Nanobody variants against the bacterial toxin RelE

The starting design was a 126-residue nanobody modelled against the addiction module toxin RelE. Its CDR3 loop ran alongside a strand near the target's N-terminus, while CDR1 and CDR2 faced a neighbouring helix. None of these binders was made or assayed, so every structure and outcome here is a prediction.

Target sequence: MSYQVEIAPAAVRQIKKLTPDIQQQVVQRLEELALEPRPDGVVKLSGSNSLYRVRLGAYRIIYQIQDNLLLVTVVKVGHRRDVYR

Starting nanobody: EVQLVESGGGLVQPGGSLRLSCAASGFTLDDSSRIHWVRRAPGKGEELVARIYPSDGETYYADSVKGRFTISADISKNTAYLQMNSLRVEDTAVYYCARDVFTDLSGGGLLLTFHWGQGTLVTVSS

Predicted structure:
């Protein structure tokens, strides 16, 4: 059973600023989230029941899971120093 | 309607070979799609085995199958293939062909959509 992955407009803009190599790695990571939205090493963000974070090297992907809709929504992609705003 | 139909599965002895086929309809392989082979072994989750970009032929393989499996695409037949050599018992699984594609959303977002076939059973047993 796989999830659909939606990338919010802000996250699309953030991904477009990355190098092509990192963009490809982001896409591969999103494909993995479509198959398993709660992979090993996932962090559930405090104060939210639906927001999660995974690592991609020095970068972080923040996303929402809606299990009843089989939907992952990527809300933020950024360097670890920038993603905490 | 997008459809993917797998064939070529069966029973084979360890060290043997099989070629799986994935006949596509409802889209052309040379659009911006990516084609995957995914397998599900008994009692295990889904594993991405191989991926191809049919438009430029770029490929990726899971470490567990590198050097043994080859993914390919024939755009003229709208069909992708998985050649499986040197098969092992741990390769026993249902093999699914899958397509993913990004679609623009009107607000500037993107949607990654998957389409799956029905699967074909590969059993490797002595």
């Amino acid at each position: 059973m796989s999830y659909q992955v939606e990338i919010a407009p802000a996250a699309v803009r953030q991904i477009k600023k990355l190098t092509p190599d990192i963009q490809q790695q982001v896409v591969q990571r999103l494909e993995e989230l479509a198959l398993e939205p709660r992979p090993d090493g996932v962090v559930k963000l405090s104060g939210s029941n639906s927001l999660y974070r995974v690592r991609l090297g020095a970068y972080r992907i923040i996303y929402q899971i809606q299990d009843n809709l089989l939907l992952v929504t990527v809300v933020k992609v950024g360097h670890r120093r920038d993603v905490y705003r | 309607e997008v459809q993917l139909v797998e064939s070529g599965g069966g029973l084979v002895q360890p060290g043997g070979s099989l070629r799986l086929s994935c006949a596509a309809s409802g889209f052309t392989l040379d659009d911006s799609s990516r084609i995957h082979w995914v397998r599900r072994a008994p009692g295990k989750g889904e594993e991405l085995v191989a991926r191809i970009y049919p438009s430029d032929g770029e490929t990726y393989y899971a470490d567990s199958v590198k050097g043994r499996f080859t993914i390919s695409a024939d755009i003229s037949k709208n069909t992708a293939y998985l050649q499986m050599n040197s098969l092992r018992v741990e390769d026993t699984a249902v093999y699914y062909c899958a397509r993913d594609v990004f679609t623009d959303l009107s607000g500037g977002g993107l949607l990654l959509t998957f389409h799956w076939g029905q699967g074909t059973l590969v059993t490797v047993s002595s």

Residues are numbered sequentially along each chain, without an antibody numbering scheme. In CDR3, Leu110 and Leu112 formed backbone hydrogen bonds with the target's Ile7 and Val5 and packed against them, with Leu110 also reaching Val12. The binder's Leu105 and Leu111 rested on Glu6 of the same strand.

On the helix, the target's Glu31 formed salt bridges with the binder's Arg34 and Arg51, touched His36 and Phe114, and lay near Asp100, which shared its negative charge. The binder's Tyr60 hydrogen-bonded to the target's Gln24, Phe102 covered Val27, and Phe114 also met Ala34. From the framework, Trp116 contacted the target's Ser2 and Leu35. Each mutant was built on and compared with the baseline, meaning the best design up to that point.

The first mutant changed Leu112 to Trp in CDR3 and ranked lower than the starting design. The leucine had packed on the target's Val5 where the two backbones paired. The mutant could not be placed reliably on the target, so its contacts were unknown, but an indole may be too bulky this close to the strand.

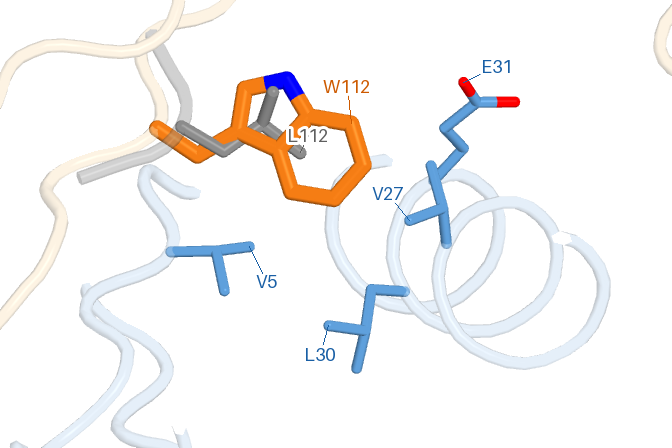
Leu112 to Trp, with the old side chain in gray, the new one in orange, and the target's Val5, Val27, Leu30 and Glu31 in blue. The close-ups each come from a single predicted structure, whose polar contacts are dashed; the description keeps to bonds found in a majority of the models.

Changing Leu111 to Ile together with Thr113 to Leu made the nanobody less likely to bind, by the model. In the baseline, these CDR3 residues lay along the target strand, Leu111 against Glu6 and Thr113 just grazing Gln4. No dependable binding arrangement emerged for the mutant, and the loss could not be assigned to either change alone.

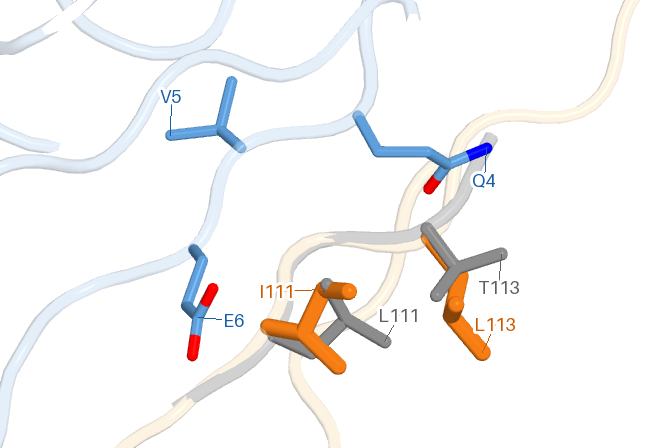
Leu111 to Ile and Thr113 to Leu, beside the target's Gln4, Val5 and Glu6.

Arg34 to Val, in CDR1, ranked about level with the baseline and was not kept. Valine cannot form the salt bridge that arginine had made with the target's Glu31. The mutant's position on the target was uncertain, however, so the contacts did not explain why giving up that bridge made so little difference.

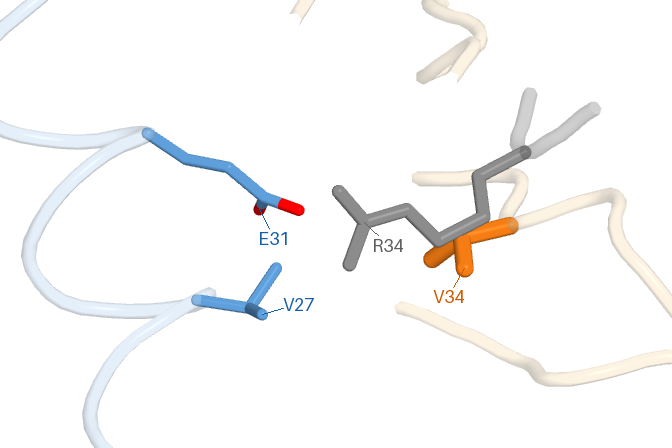
Arg34 to Val, near the target's Val27 and Glu31.

With Leu110 changed to Tyr, the nanobody underperformed in silico. The leucine had covered the target's Ile7 and Val12 while its backbone bonded to Ile7. A polar hydroxyl may suit that hydrophobic patch poorly, though there was no trustworthy model of the mutant complex in which to check this.

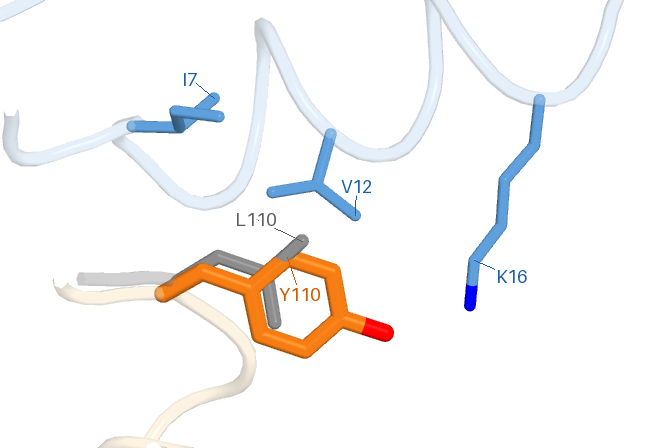
Leu110 to Tyr, with the target's Ile7, Val12 and Lys16.

Leu112 to Phe ranked lower, leaving the starting design as the baseline. As with tryptophan, the model found no convincing placement, so the fate of the backbone bond and packing with the target's Val5 was unclear. Together, the two mutants suggested that this position accommodates an aliphatic side chain more readily than a rigid aromatic ring.

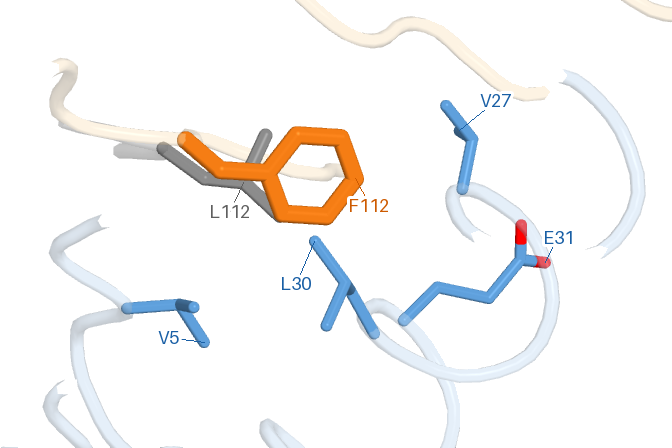
Leu112 to Phe, among the target's Val5, Val27, Leu30 and Glu31.

Ser33 to Asp, in CDR1, made the design far more likely to bind, by the model, and became the baseline. Neither residue kept a steady contact with the target. Elsewhere, the binder's Arg51 gained a hydrogen bond to the target's Gln28, Thr113 settled against Gln4, and Phe114 reached Leu35. The effect was presumably indirect, perhaps through the shape of the loop carrying Arg34, but the contacts did not establish a cause.

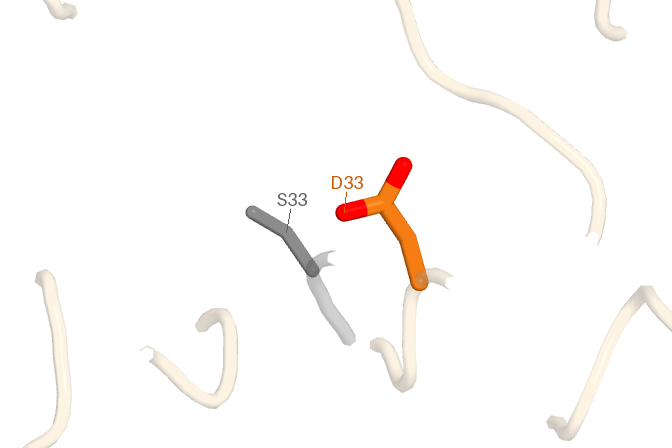
Ser33 to Asp, with no target residue near enough to be drawn.

Asp56 to Asn, in CDR2, underperformed the new baseline in silico. This change removed a charge while keeping nearly the same shape, and neither side chain engaged the target consistently. The binder's Leu110 lost its packing on the target's Val12, as did Thr113 on Gln4, although nothing at position 56 accounted for those losses in another loop.

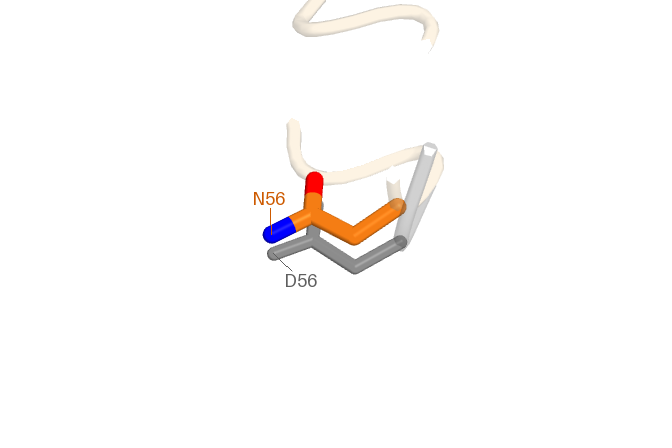
Asp56 to Asn, with the old binder laid onto the new pose and no target residue close enough to show.

The mutant carrying Asp100 to Thr, in CDR3, ranked far higher and was carried forward. Aspartate had pressed a negative charge against the target's Glu31. Threonine kept the packing and offered a hydrogen bond instead, and the binder's His36 gained one to Glu31 too. Replacing a repelling charge with a small neutral donor probably explained the gain. It came despite the loss of Arg51's salt bridge to Glu31, Leu112's packing on the target's Val5 and Trp116's hydrogen bond to the target's Ser2.

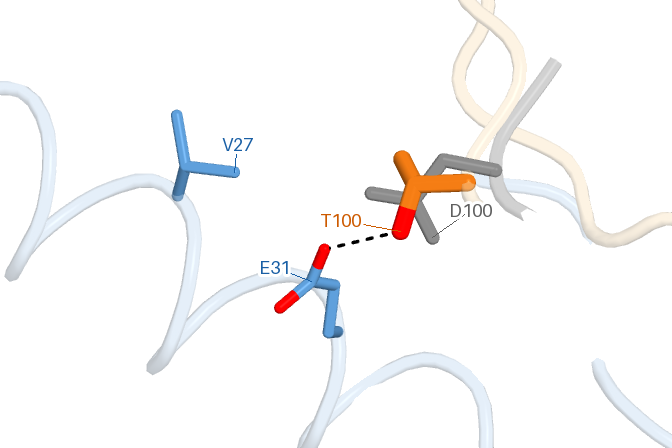
Asp100 to Thr, next to the target's Val27 and Glu31.

Combining Asp31 to Ser in the binder's CDR1 with Thr100 to Ala lowered the ranking. Position 31 had no lasting target contact in either form. Alanine still packed on the target's Glu31 but lacked the hydroxyl to bond with it. That loss was a plausible cause, though the pair did not isolate it. The mutant fell behind even though Leu112 gained packing on the target's Val5 and Leu30 and Trp116 recovered its bond to Ser2.

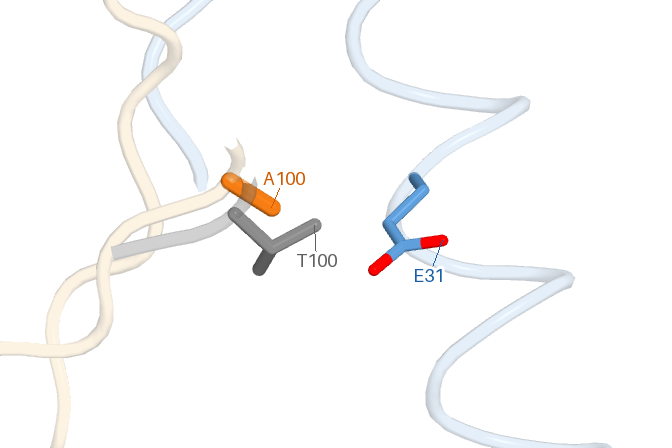
Thr100 to Ala, facing the target's Glu31.

Arg34 to Tyr with Leu111 to Ser left the design far less likely to bind, by the model. In this baseline, Arg34 hydrogen-bonded to the target's Gln24 and Gln28, packed on Val27 and Glu31, and formed a salt bridge with Glu31. Tyrosine retained only the packing, and the binder's Arg51 took over the bridge. On the target strand, Ser111 traded leucine's packing on Gln4 and Glu6 for a hydrogen bond to Gln4. Either change could have contributed to the drop.

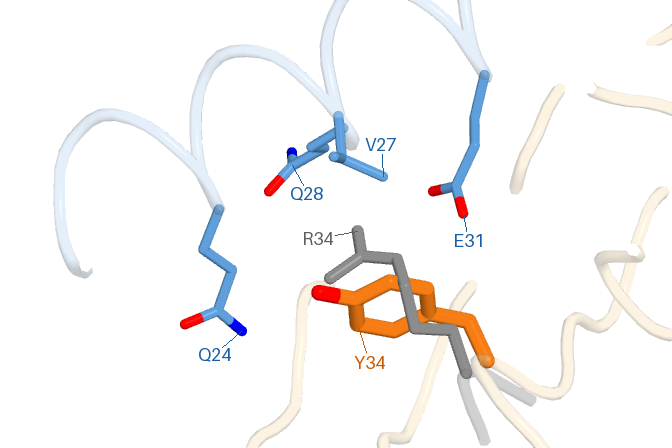
Arg34 to Tyr, against the target's Gln24, Val27, Gln28 and Glu31.

On its own, Arg34 to Ser ranked far lower. The short serine only brushed the target's Glu31, giving up arginine's hydrogen bonds, packing and salt bridge. Arg51 again paired with Glu31 but lost its bond to the target's Gln28, while Leu112 shifted its packing from Glu31 to Val5. Arginine's reach and charge appeared to matter in this baseline, and Arg51 did not seem able to stand in for it.

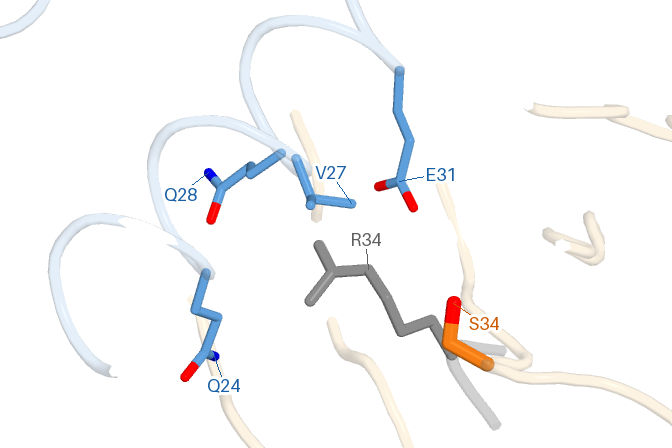
Arg34 to Ser, with the target's Gln24, Val27, Gln28 and Glu31.

Asp31 to Ser in CDR1, paired with Pro54 to Leu in CDR2, outperformed the baseline in silico, and both changes were kept. Neither position held a stable contact with the target before or after, so the interface offered no explanation. Removing a charge or a proline could alter how the loops sit, but neither change could be credited separately.

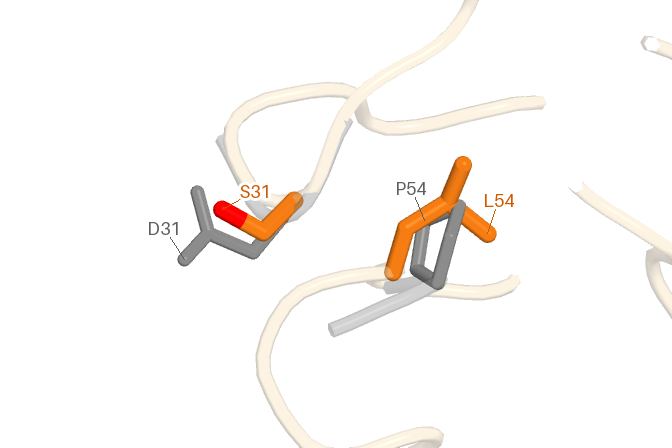
Asp31 to Ser and Pro54 to Leu, with no target residue within drawing distance.

Changing Thr100 to Tyr sent the design far down the ranking. Tyrosine still packed on the target's Glu31, but its hydrogen bond went to that residue's backbone instead of its side chain. Leu112 lost its packing on Glu31, while Arg51 regained the salt bridge and Trp116 packed on the target's Ser2. The ring was probably too long to put its hydroxyl where threonine's had been.

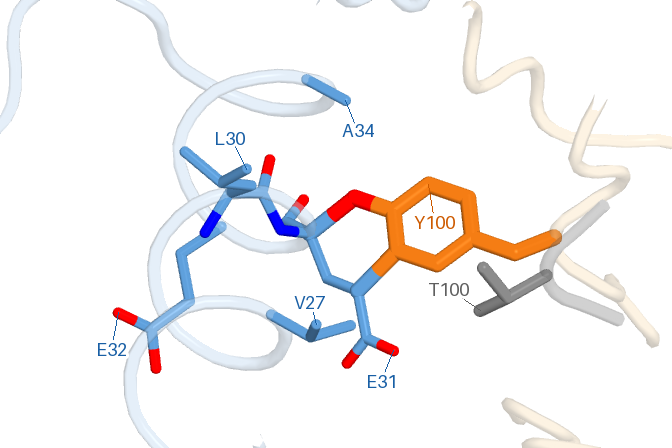
Thr100 to Tyr, beside the target's Val27, Leu30, Glu31, Glu32 and Ala34.

Leu111 to Val performed about the same in silico, and the baseline kept leucine. The shorter side chain still rested on the target's Gln4 but no longer reached Glu6. That contact therefore seemed dispensable, perhaps because the binder's Leu105 also lay against Glu6.

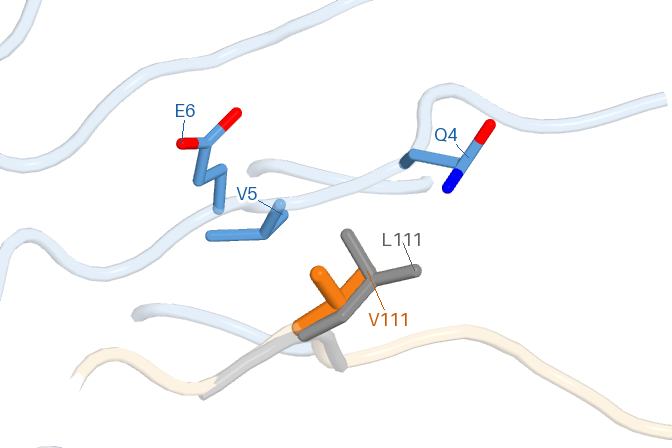
Leu111 to Val, along the target's Gln4, Val5 and Glu6.

By the model, Leu110 to Trp was about as likely to bind as the baseline, and it was not adopted. Tryptophan preserved the backbone bond with the target's Ile7 and the packing on Ile7 and Val12, and extended to Ile15 and Lys16. The wider contact brought no clear advantage. It did suggest that size alone had not been tyrosine's problem here, although that mutant had been built on a different baseline.

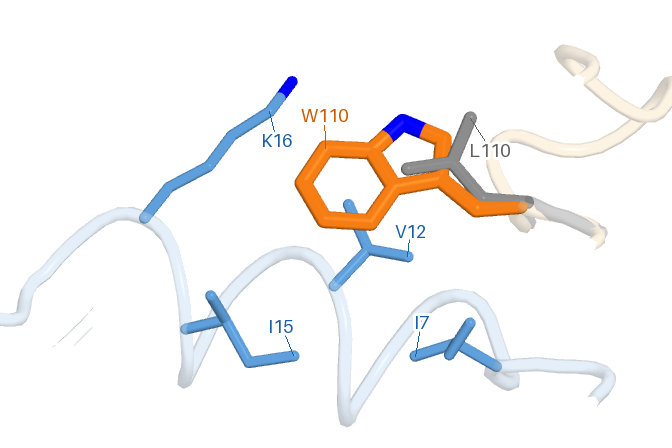
Leu110 to Trp, with the target's Ile7, Val12, Ile15 and Lys16.

A mutant combining Thr100 to Asp with Leu112 to Met ranked lower. Aspartate replaced the hydrogen bond to the target's Glu31 with a like charge. Methionine kept the backbone bond to Val5 and packed on the target's Val5 and Leu30 as well as Glu31. Elsewhere, the binder's Arg34, Phe102 and Leu111 lost packing on Glu31, Val27 and Gln4, respectively. The earlier single change at position 100 pointed to aspartate as the likely cause, leaving methionine's own effect unresolved.

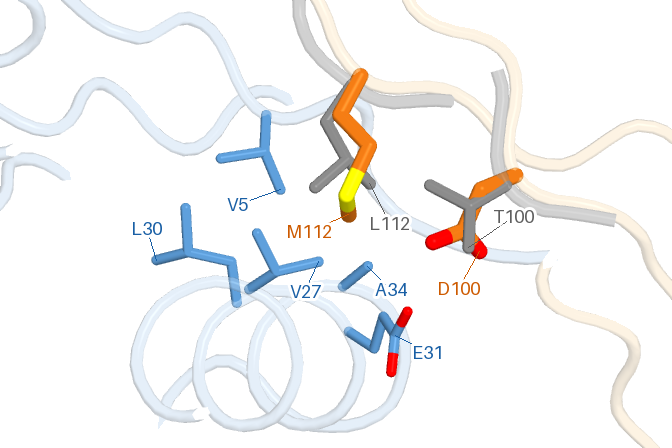
Leu112 to Met and Thr100 to Asp, near the target's Val5, Val27, Leu30, Glu31 and Ala34.

Arg34 to Thr underperformed by a wide margin in silico. Arginine had spanned the target's Gln24, Val27 and Glu31, whereas threonine scarcely reached Glu31, and the binder's His36 lost its hydrogen bond there too. Arg51 bridged to Glu31 and exchanged its bond to Gln28 for packing, while the binder's Glu58 bonded to Gln24. As with serine, the rearrangement apparently could not replace arginine. Valine may have cost little earlier because the starting interface, with Asp100 beside Glu31, drew less benefit from Arg34.

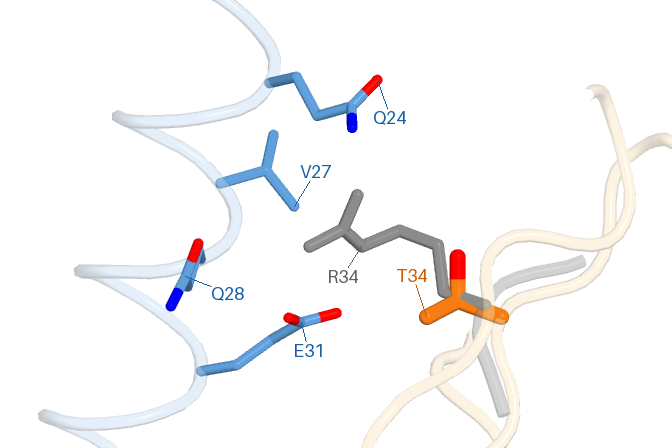
Arg34 to Thr, facing the target's Gln24, Val27, Gln28 and Glu31.

The best design overall carried Asp31 to Ser, Ser33 to Asp, Pro54 to Leu and Asp100 to Thr. It ranked far higher than the starting nanobody, and its interface was predicted with confidence.

Final nanobody: EVQLVESGGGLVQPGGSLRLSCAASGFTLDSSDRIHWVRRAPGKGEELVARIYLSDGETYYADSVKGRFTISADISKNTAYLQMNSLRVEDTAVYYCARTVFTDLSGGGLLLTFHWGQGTLVTVSS

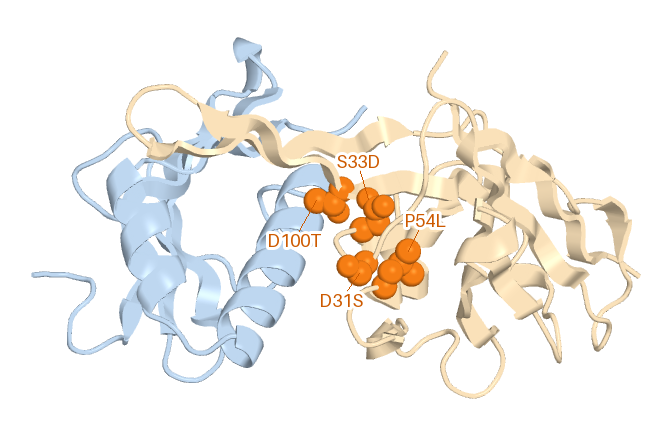
The whole final complex, with the target in pale blue, the binder in pale orange and the side chains that differ from the start as orange spheres.

On the RelE helix, the predictions favored a binder that surrounded the target's Glu31 with complementary partners. In the best design, Arg34 supplied a long, positive side chain that also reached the target's Gln24 and Val27, while His36 and the small, neutral Thr100 supplied hydrogen bonds. Arg51 bonded to the target's Gln28, and the aromatic Phe102, Phe114 and Trp116 covered the target's Val27, Ala34 and Leu35. Away from the contacts, the predictions also favored Asp33 and the pair of Ser31 and Leu54 in the binder, for reasons that remained unclear.

Along the target strand, they favored backbone pairing with Ile7 and Val5 through binder positions 110 and 112, with hydrophobic side chains: leucine or tryptophan at 110, leucine or valine at 111, and leucine at 112. The choices to avoid, by the model, were a negative charge or a bulky ring at 100, a short polar residue in place of Arg34 and, at least on the starting design, tyrosine at 110 or an aromatic residue at 112.